The binder studied here covers a patch on a bacterial Roadblock/LAMTOR2 domain-containing protein, where a loop of hydrophobic and acidic residues lies between a helix and neighbouring strands.

Target sequence: MEQLQERLNDAIGRVMGAVAAGVVGIDGIPVAEFKKEEAELDLSIAEAELASIVAEARRLALDAKGGDFEEVFVRAKELTLVARMVNADYFVFILLGGELQNLGLARFELKKLSQDVNSLLS

Starting nanobody (VHH): EVQLQASGGGLVRPGGSLRLSCAASGFTFSEATLMWVRQAPGKGLEWVSAIRKHNGITSYADSVKGRFTISRDNAKNTLYLQMNSLKPEDTAVYYCAKTTGGGRFRGLDYWGQGTQVTVSS

Computed backbone of the complex, before any changes:
Amino acid sequence: MEQLQERLNDAIGRVMGAVAAGVVGIDGIPVAEFKKEEAELDLSIAEAELASIVAEARRLALDAKGGDFEEVFVRAKELTLVARMVNADYFVFILLGGELQNLGLARFELKKLSQDVNSLLS
Amino acid sequence: EVQLQASGGGLVRPGGSLRLSCAASGFTFSEATLMWVRQAPGKGLEWVSAIRKHNGITSYADSVKGRFTISRDNAKNTLYLQMNSLKPEDTAVYYCAKTTGGGRFRGLDYWGQGTQVTVSS
Repeated sequence: MEQLQERLNDAIGRVMGAVAAGVVGIDGIPVAEFKKEEAELDLSIAEAELASIVAEARRLALDAKGGDFEEVFVRAKELTLVARMVNADYFVFILLGGELQNLGLARFELKKLSQDVNSLLS
Repeated sequence: EVQLQASGGGLVRPGGSLRLSCAASGFTFSEATLMWVRQAPGKGLEWVSAIRKHNGITSYADSVKGRFTISRDNAKNTLYLQMNSLKPEDTAVYYCAKTTGGGRFRGLDYWGQGTQVTVSS
């Protein structure tokens, strides 16, 4: 758990605009989470809603015969959410805020994190 | 029908310990993510801890990390919460619940009557 938290903190530190990140079960309950203190965000709500989005995205991928769901992005005016599956039971996410949001870097770091987390949860 | 009945509460002094139990029936216990939540007098619900199916990964609220331990006995369909180093702030009615995937507070599928824990001098 402590190593997983360290990996999460390292990943968020490498992504400009990242305000929160987490490792979350498909049940919407976090294993580890991080939020910058200045962020005005309730992670418990965000994590639950994101689990619902992930569940629907997995259903879409299956119904469209696209294979296993891998990642989803939600872009809103003030916030961008990136989420990626770790394995069948867990996903990782990064929330980007502010005007300088680097989605490409966030996706790259989240892919690396998902691999690290998969190894640590094994 | 789903039933979850918490027990084992009581009055303890600060620094004391209690072990709560939750007897479950009406669902496939080993396949469920289970959790403890609590409600202090005059306050809203607070999530305490969760344990994933098949003795999976546990999660804890920051306020209880290092003091509380969640566990399950799948053979007995029973969920436990070992509470050590109890504080007056832990005074609450404790409930057990089965989640249906709505995170720490949503999608709870039944949590029965709670058990009162009082930590007081």

Numbering runs sequentially along each chain, with no antibody scheme. Every structure, gain and loss described here comes from computation rather than measurement. Each variant is made from the best design so far, the parent, and compared with it.

What happens when G101P puts a proline into the binder's CDR3?

Result: The variant ranks better and becomes the parent. Glycine only grazes target Ile26, Asp27, Gly28 and Ala51, whereas proline rests against Ile26 and may also stiffen the loop. Among other shifts, binder Asn55 gains a hydrogen bond to target Tyr90, while binder Thr33 loses one to target Asp27.

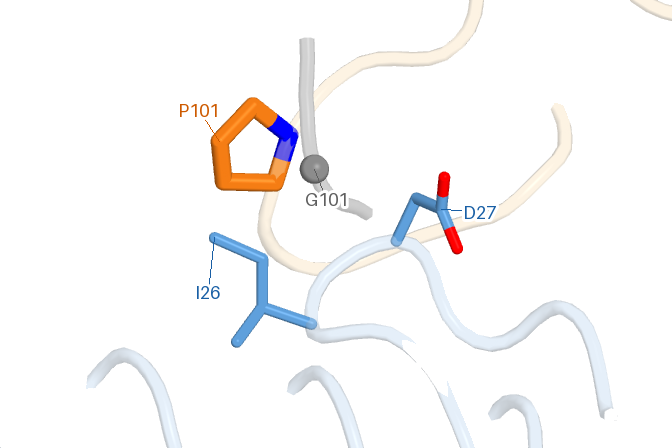
G101P beside target Ile26 and Asp27, with the old residue gray, the new one orange and the target blue. Dashes in these pictures mark polar contacts in a single prediction; some don't hold up in repeat predictions, and the text doesn't count them.

Can tyrosine stand in for a CDR3 arginine, as in R104Y?

Result: Predicted affinity falls steeply. Arginine forms a salt bridge with target Glu47 and hydrogen bonds with Ser44 and the Gly28 backbone. The variant cannot be placed reliably, perhaps because a neutral ring cannot reproduce that network.

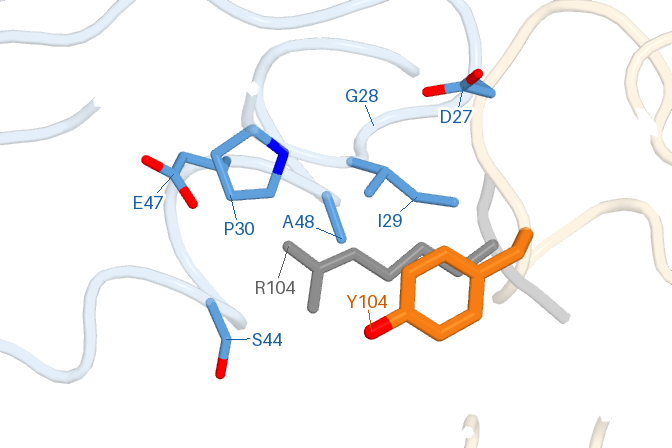
R104Y with target Gly28, Ser44 and Glu47.

What about R52K in CDR2, which keeps the positive charge?

Result: It ranks far worse. Arginine pairs with target Asp27, hydrogen-bonds to the Ile29 backbone and lies against Tyr90. Lysine yields no dependable model of the complex, suggesting that charge alone is insufficient here.

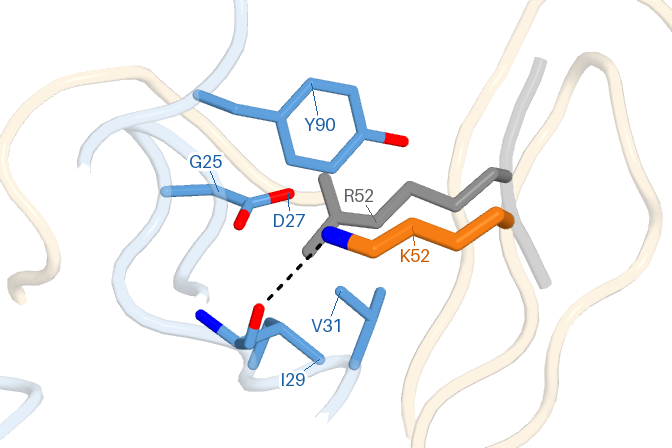
R52K with target Asp27, Ile29 and Tyr90.

How does I57V, which trims one carbon from CDR2, fare?

Result: The mutation is predicted to be very damaging. Valine keeps isoleucine's contacts with target Met1 and Val31 and adds Tyr90, so the contacts do not explain the drop.

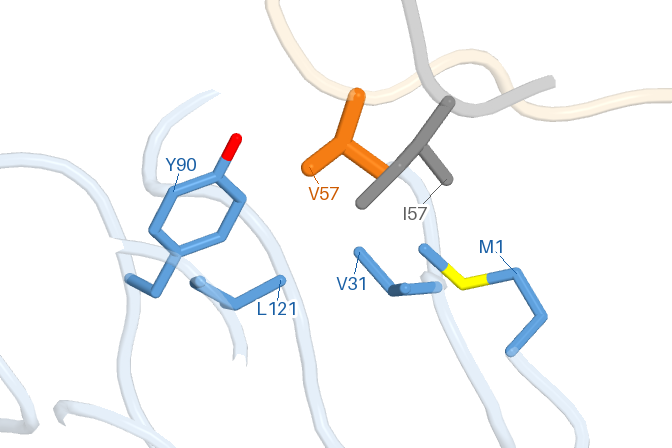
I57V near target Met1, Val31 and Tyr90.

What does an aromatic ring do in CDR2, with N55Y?

Result: The variant ranks worse. Asparagine's hydrogen bond to target Tyr90 goes, and tyrosine finds no lasting partner. Binder Lys53 also loses its salt bridge to target Asp89. A new hydrogen bond from binder Arg106 to target Ser52 apparently does not compensate.

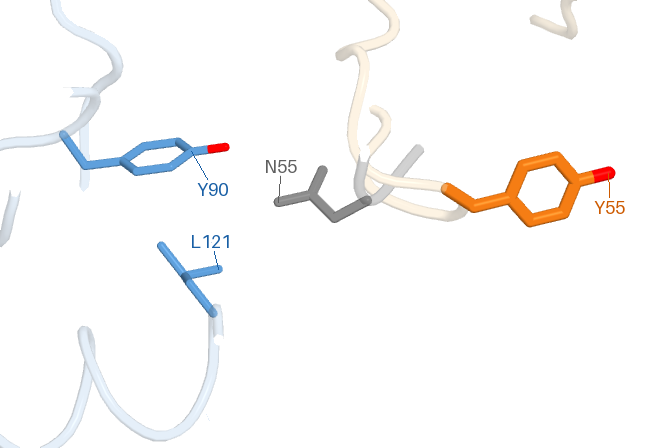
N55Y beside target Tyr90 and Leu121.

What if A50F enlarges a small CDR2 side chain?

Result: Predicted affinity falls sharply. Alanine's methyl group sits against target Ile29, while the phenylalanine variant has no convincing placement. The ring is probably too large for the space.

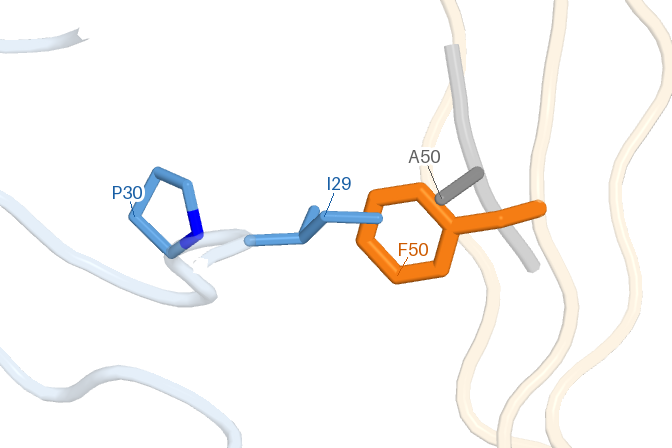
A50F with target Ile29 and Pro30.

And if A50G removes that side chain instead?

Result: This ranks worse than the parent. Glycine hardly reaches target Ile29, and the salt bridge from binder Lys53 to target Asp89 disappears. Together, the two variants suggest a space sized for a methyl group.

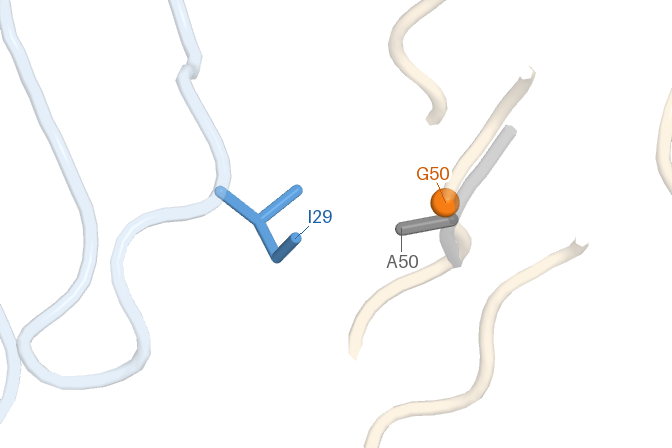
A50G next to target Ile29.

How does CDR3 respond to the methyl group added by G103A?

Result: The mutation is predicted to be severely damaging. Glycine merely brushes target Ile26, Asp27 and Ala51, yet alanine leaves the binding arrangement uncertain. The loop may depend on glycine's small size or backbone freedom.

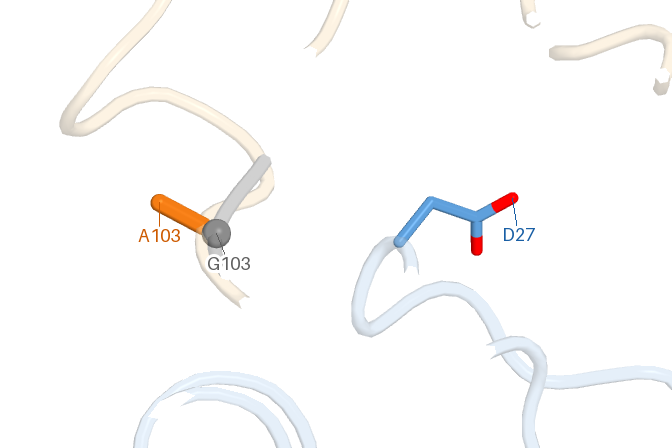
G103A beside target Asp27.

What follows when R52F trades a charge for an aromatic ring?

Result: Predicted affinity rises, and G101P/R52F becomes the parent. Arginine's salt bridge to target Asp27 and hydrogen bond to the Ile29 backbone are gone, but phenylalanine nestles against Gly25, Ile29, Val31 and Tyr90. Covering this largely nonpolar patch seems worth more than those polar bonds.

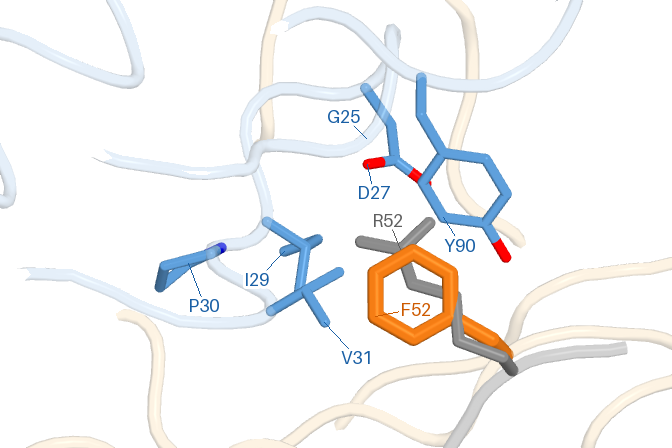
R52F among target Gly25, Asp27, Ile29, Val31 and Tyr90.

How does a long, charged side chain fare in CDR2, with S59R?

Result: The variant ranks far worse. Serine hydrogen-bonds to the backbone of target Pro30, whereas no trustworthy complex emerges with arginine. Such a close approach may leave little room for bulk.

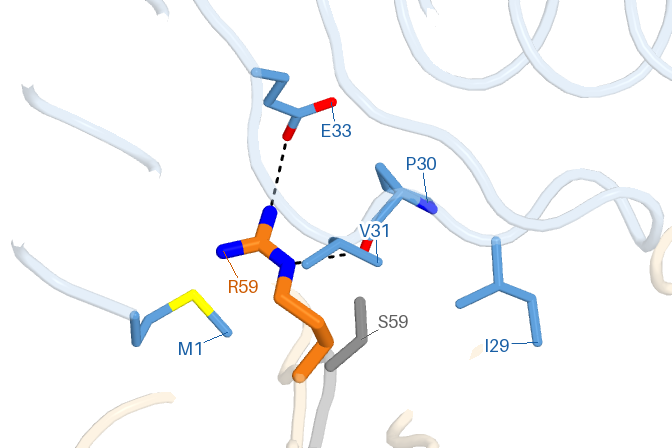
S59R near target Pro30, Val31 and Glu33.

Does F52M, swapping the ring for a flexible hydrophobic chain, change the ranking?

Result: It ranks worse. Of phenylalanine's contacts with target Gly25, Ile29, Val31 and Tyr90, methionine keeps only Ile29. Shape seems to matter here: phenylalanine and arginine both end in flat groups, which methionine and lysine lack.

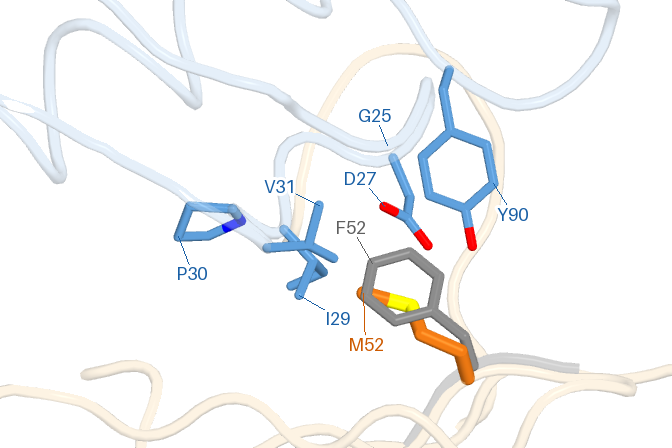
F52M with target Gly25, Ile29, Val31 and Tyr90.

What comes of moving a side-chain branch, as in I57L?

Result: Predicted affinity falls a long way. Leucine keeps target Met1 but loses Val31. Binder Phe52 also loses contact with target Gly25, and binder Asn55 its bond to target Tyr90. Given the valine result, isoleucine's exact shape may help seat CDR2.

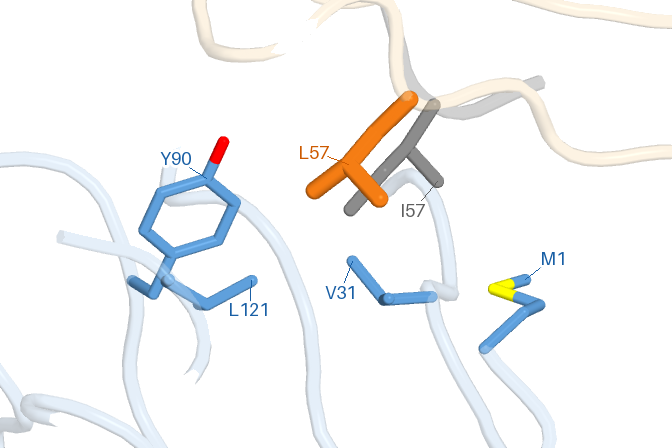
I57L near target Met1, Val31 and Tyr90.

What happens when N55A replaces the CDR2 asparagine with something smaller?

Result: The mutation is predicted to be damaging. Alanine gives up the hydrogen bond to target Tyr90 and makes no stable contact, although binder His54 now bonds to that tyrosine. Both replacements at position 55 suggest that the amide is useful.

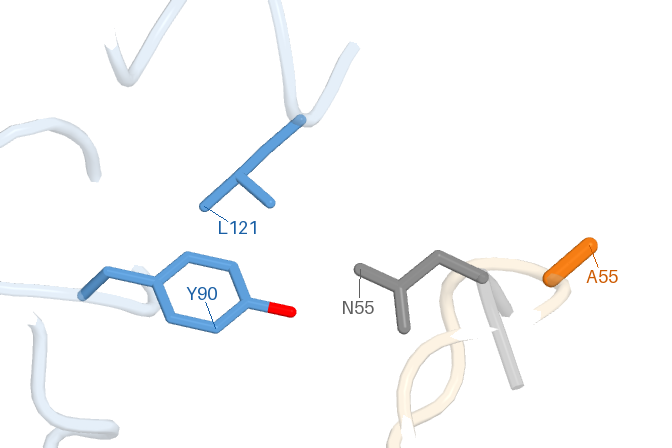
N55A beside target Tyr90 and Leu121.

How does G102I, which adds a branched side chain to CDR3, compare?

Result: It ranks far below the parent. Glycine makes backbone-to-backbone hydrogen bonds with target Ile26 and Ser52. With isoleucine the binder cannot be positioned with confidence, plausibly because the side chain keeps the backbones apart.

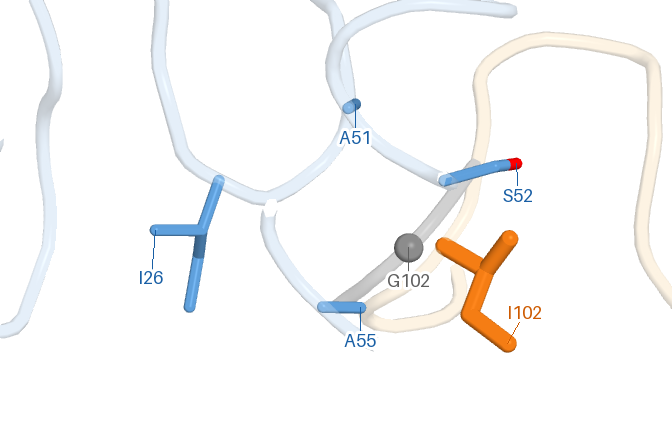
G102I with target Ile26, Ala51, Ser52 and Ala55.

Can a shorter polar residue serve in CDR3, as in R104N?

Result: Predicted affinity falls heavily. In this parent, arginine engages target Asp27, Gly28, Ile29, Ser44 and Ala48 and pairs with Glu47. Asparagine holds none of these steadily, and new contacts from binder Thr99 and Phe105 to target Ile29 do not make up the loss. As with tyrosine, arginine's combination of reach and charge is probably missed.

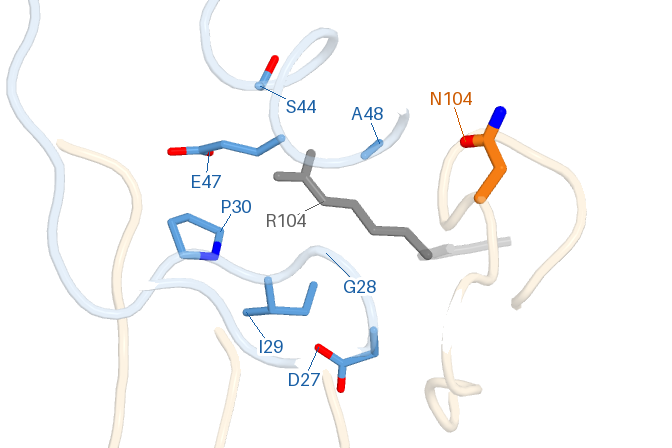
R104N among target Asp27, Gly28, Ser44 and Glu47.

What does a second CDR3 proline do, with G103P?

Result: The variant ranks worse. Glycine skims target Ile26, Asp27, Ala48 and Ala51, and proline only skims Ser52. Next door, binder Arg104 loses its backbone bond to target Asp27, its packing against Gly28 and its salt bridge with Glu47, which suggests that proline reshapes the loop.

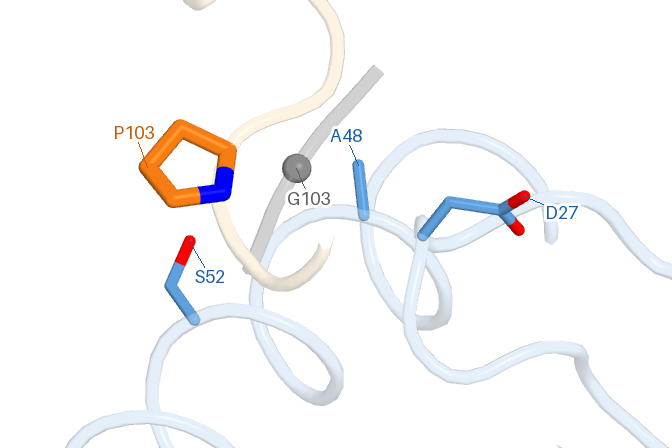
G103P near target Asp27, Ala48 and Ser52.

The best design overall is G101P/R52F. It ranks far better than the starting nanobody, and its interface is predicted with moderate confidence.

Final sequence: EVQLQASGGGLVRPGGSLRLSCAASGFTFSEATLMWVRQAPGKGLEWVSAIFKHNGITSYADSVKGRFTISRDNAKNTLYLQMNSLKPEDTAVYYCAKTTPGGRFRGLDYWGQGTQVTVSS

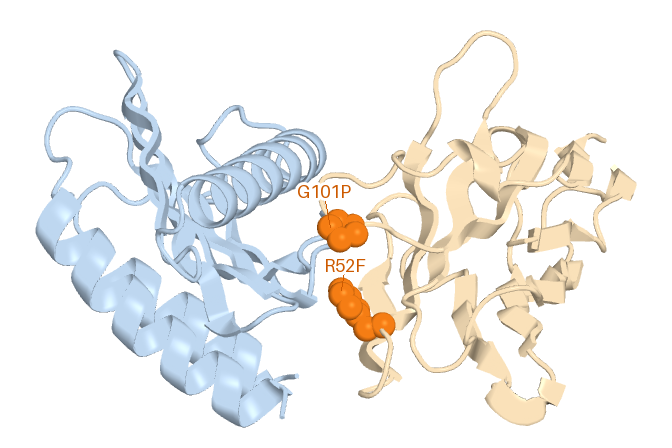
The whole final complex, with the target pale blue, the binder pale orange and the G101P/R52F side chains as orange spheres.

What, then, does this target want from a binder? In CDR2, the predictions favor a close nonpolar fit around target Ile29 and Val31, with an aromatic ring at binder position 52, alanine at 50 and isoleucine at 57, alongside framework Trp47. Polar contacts surround this patch, from binder Asn55 to target Tyr90 and from binder Ser59 to the backbone of target Pro30. Binder Lys53 pairs with target Asp89, though neither it nor Trp47 is tested by mutation.

In CDR3, the predictions favor proline at 101 against target Ile26, glycines at 102 and 103, and arginine at 104 reaching target Ser44 and Glu47. They disfavor added bulk at binder positions 50, 59, 102 and 103, lysine or methionine at 52, and the loss of Asn55 or Arg104. Even seemingly conservative replacements for binder Ile57 carry a large predicted cost.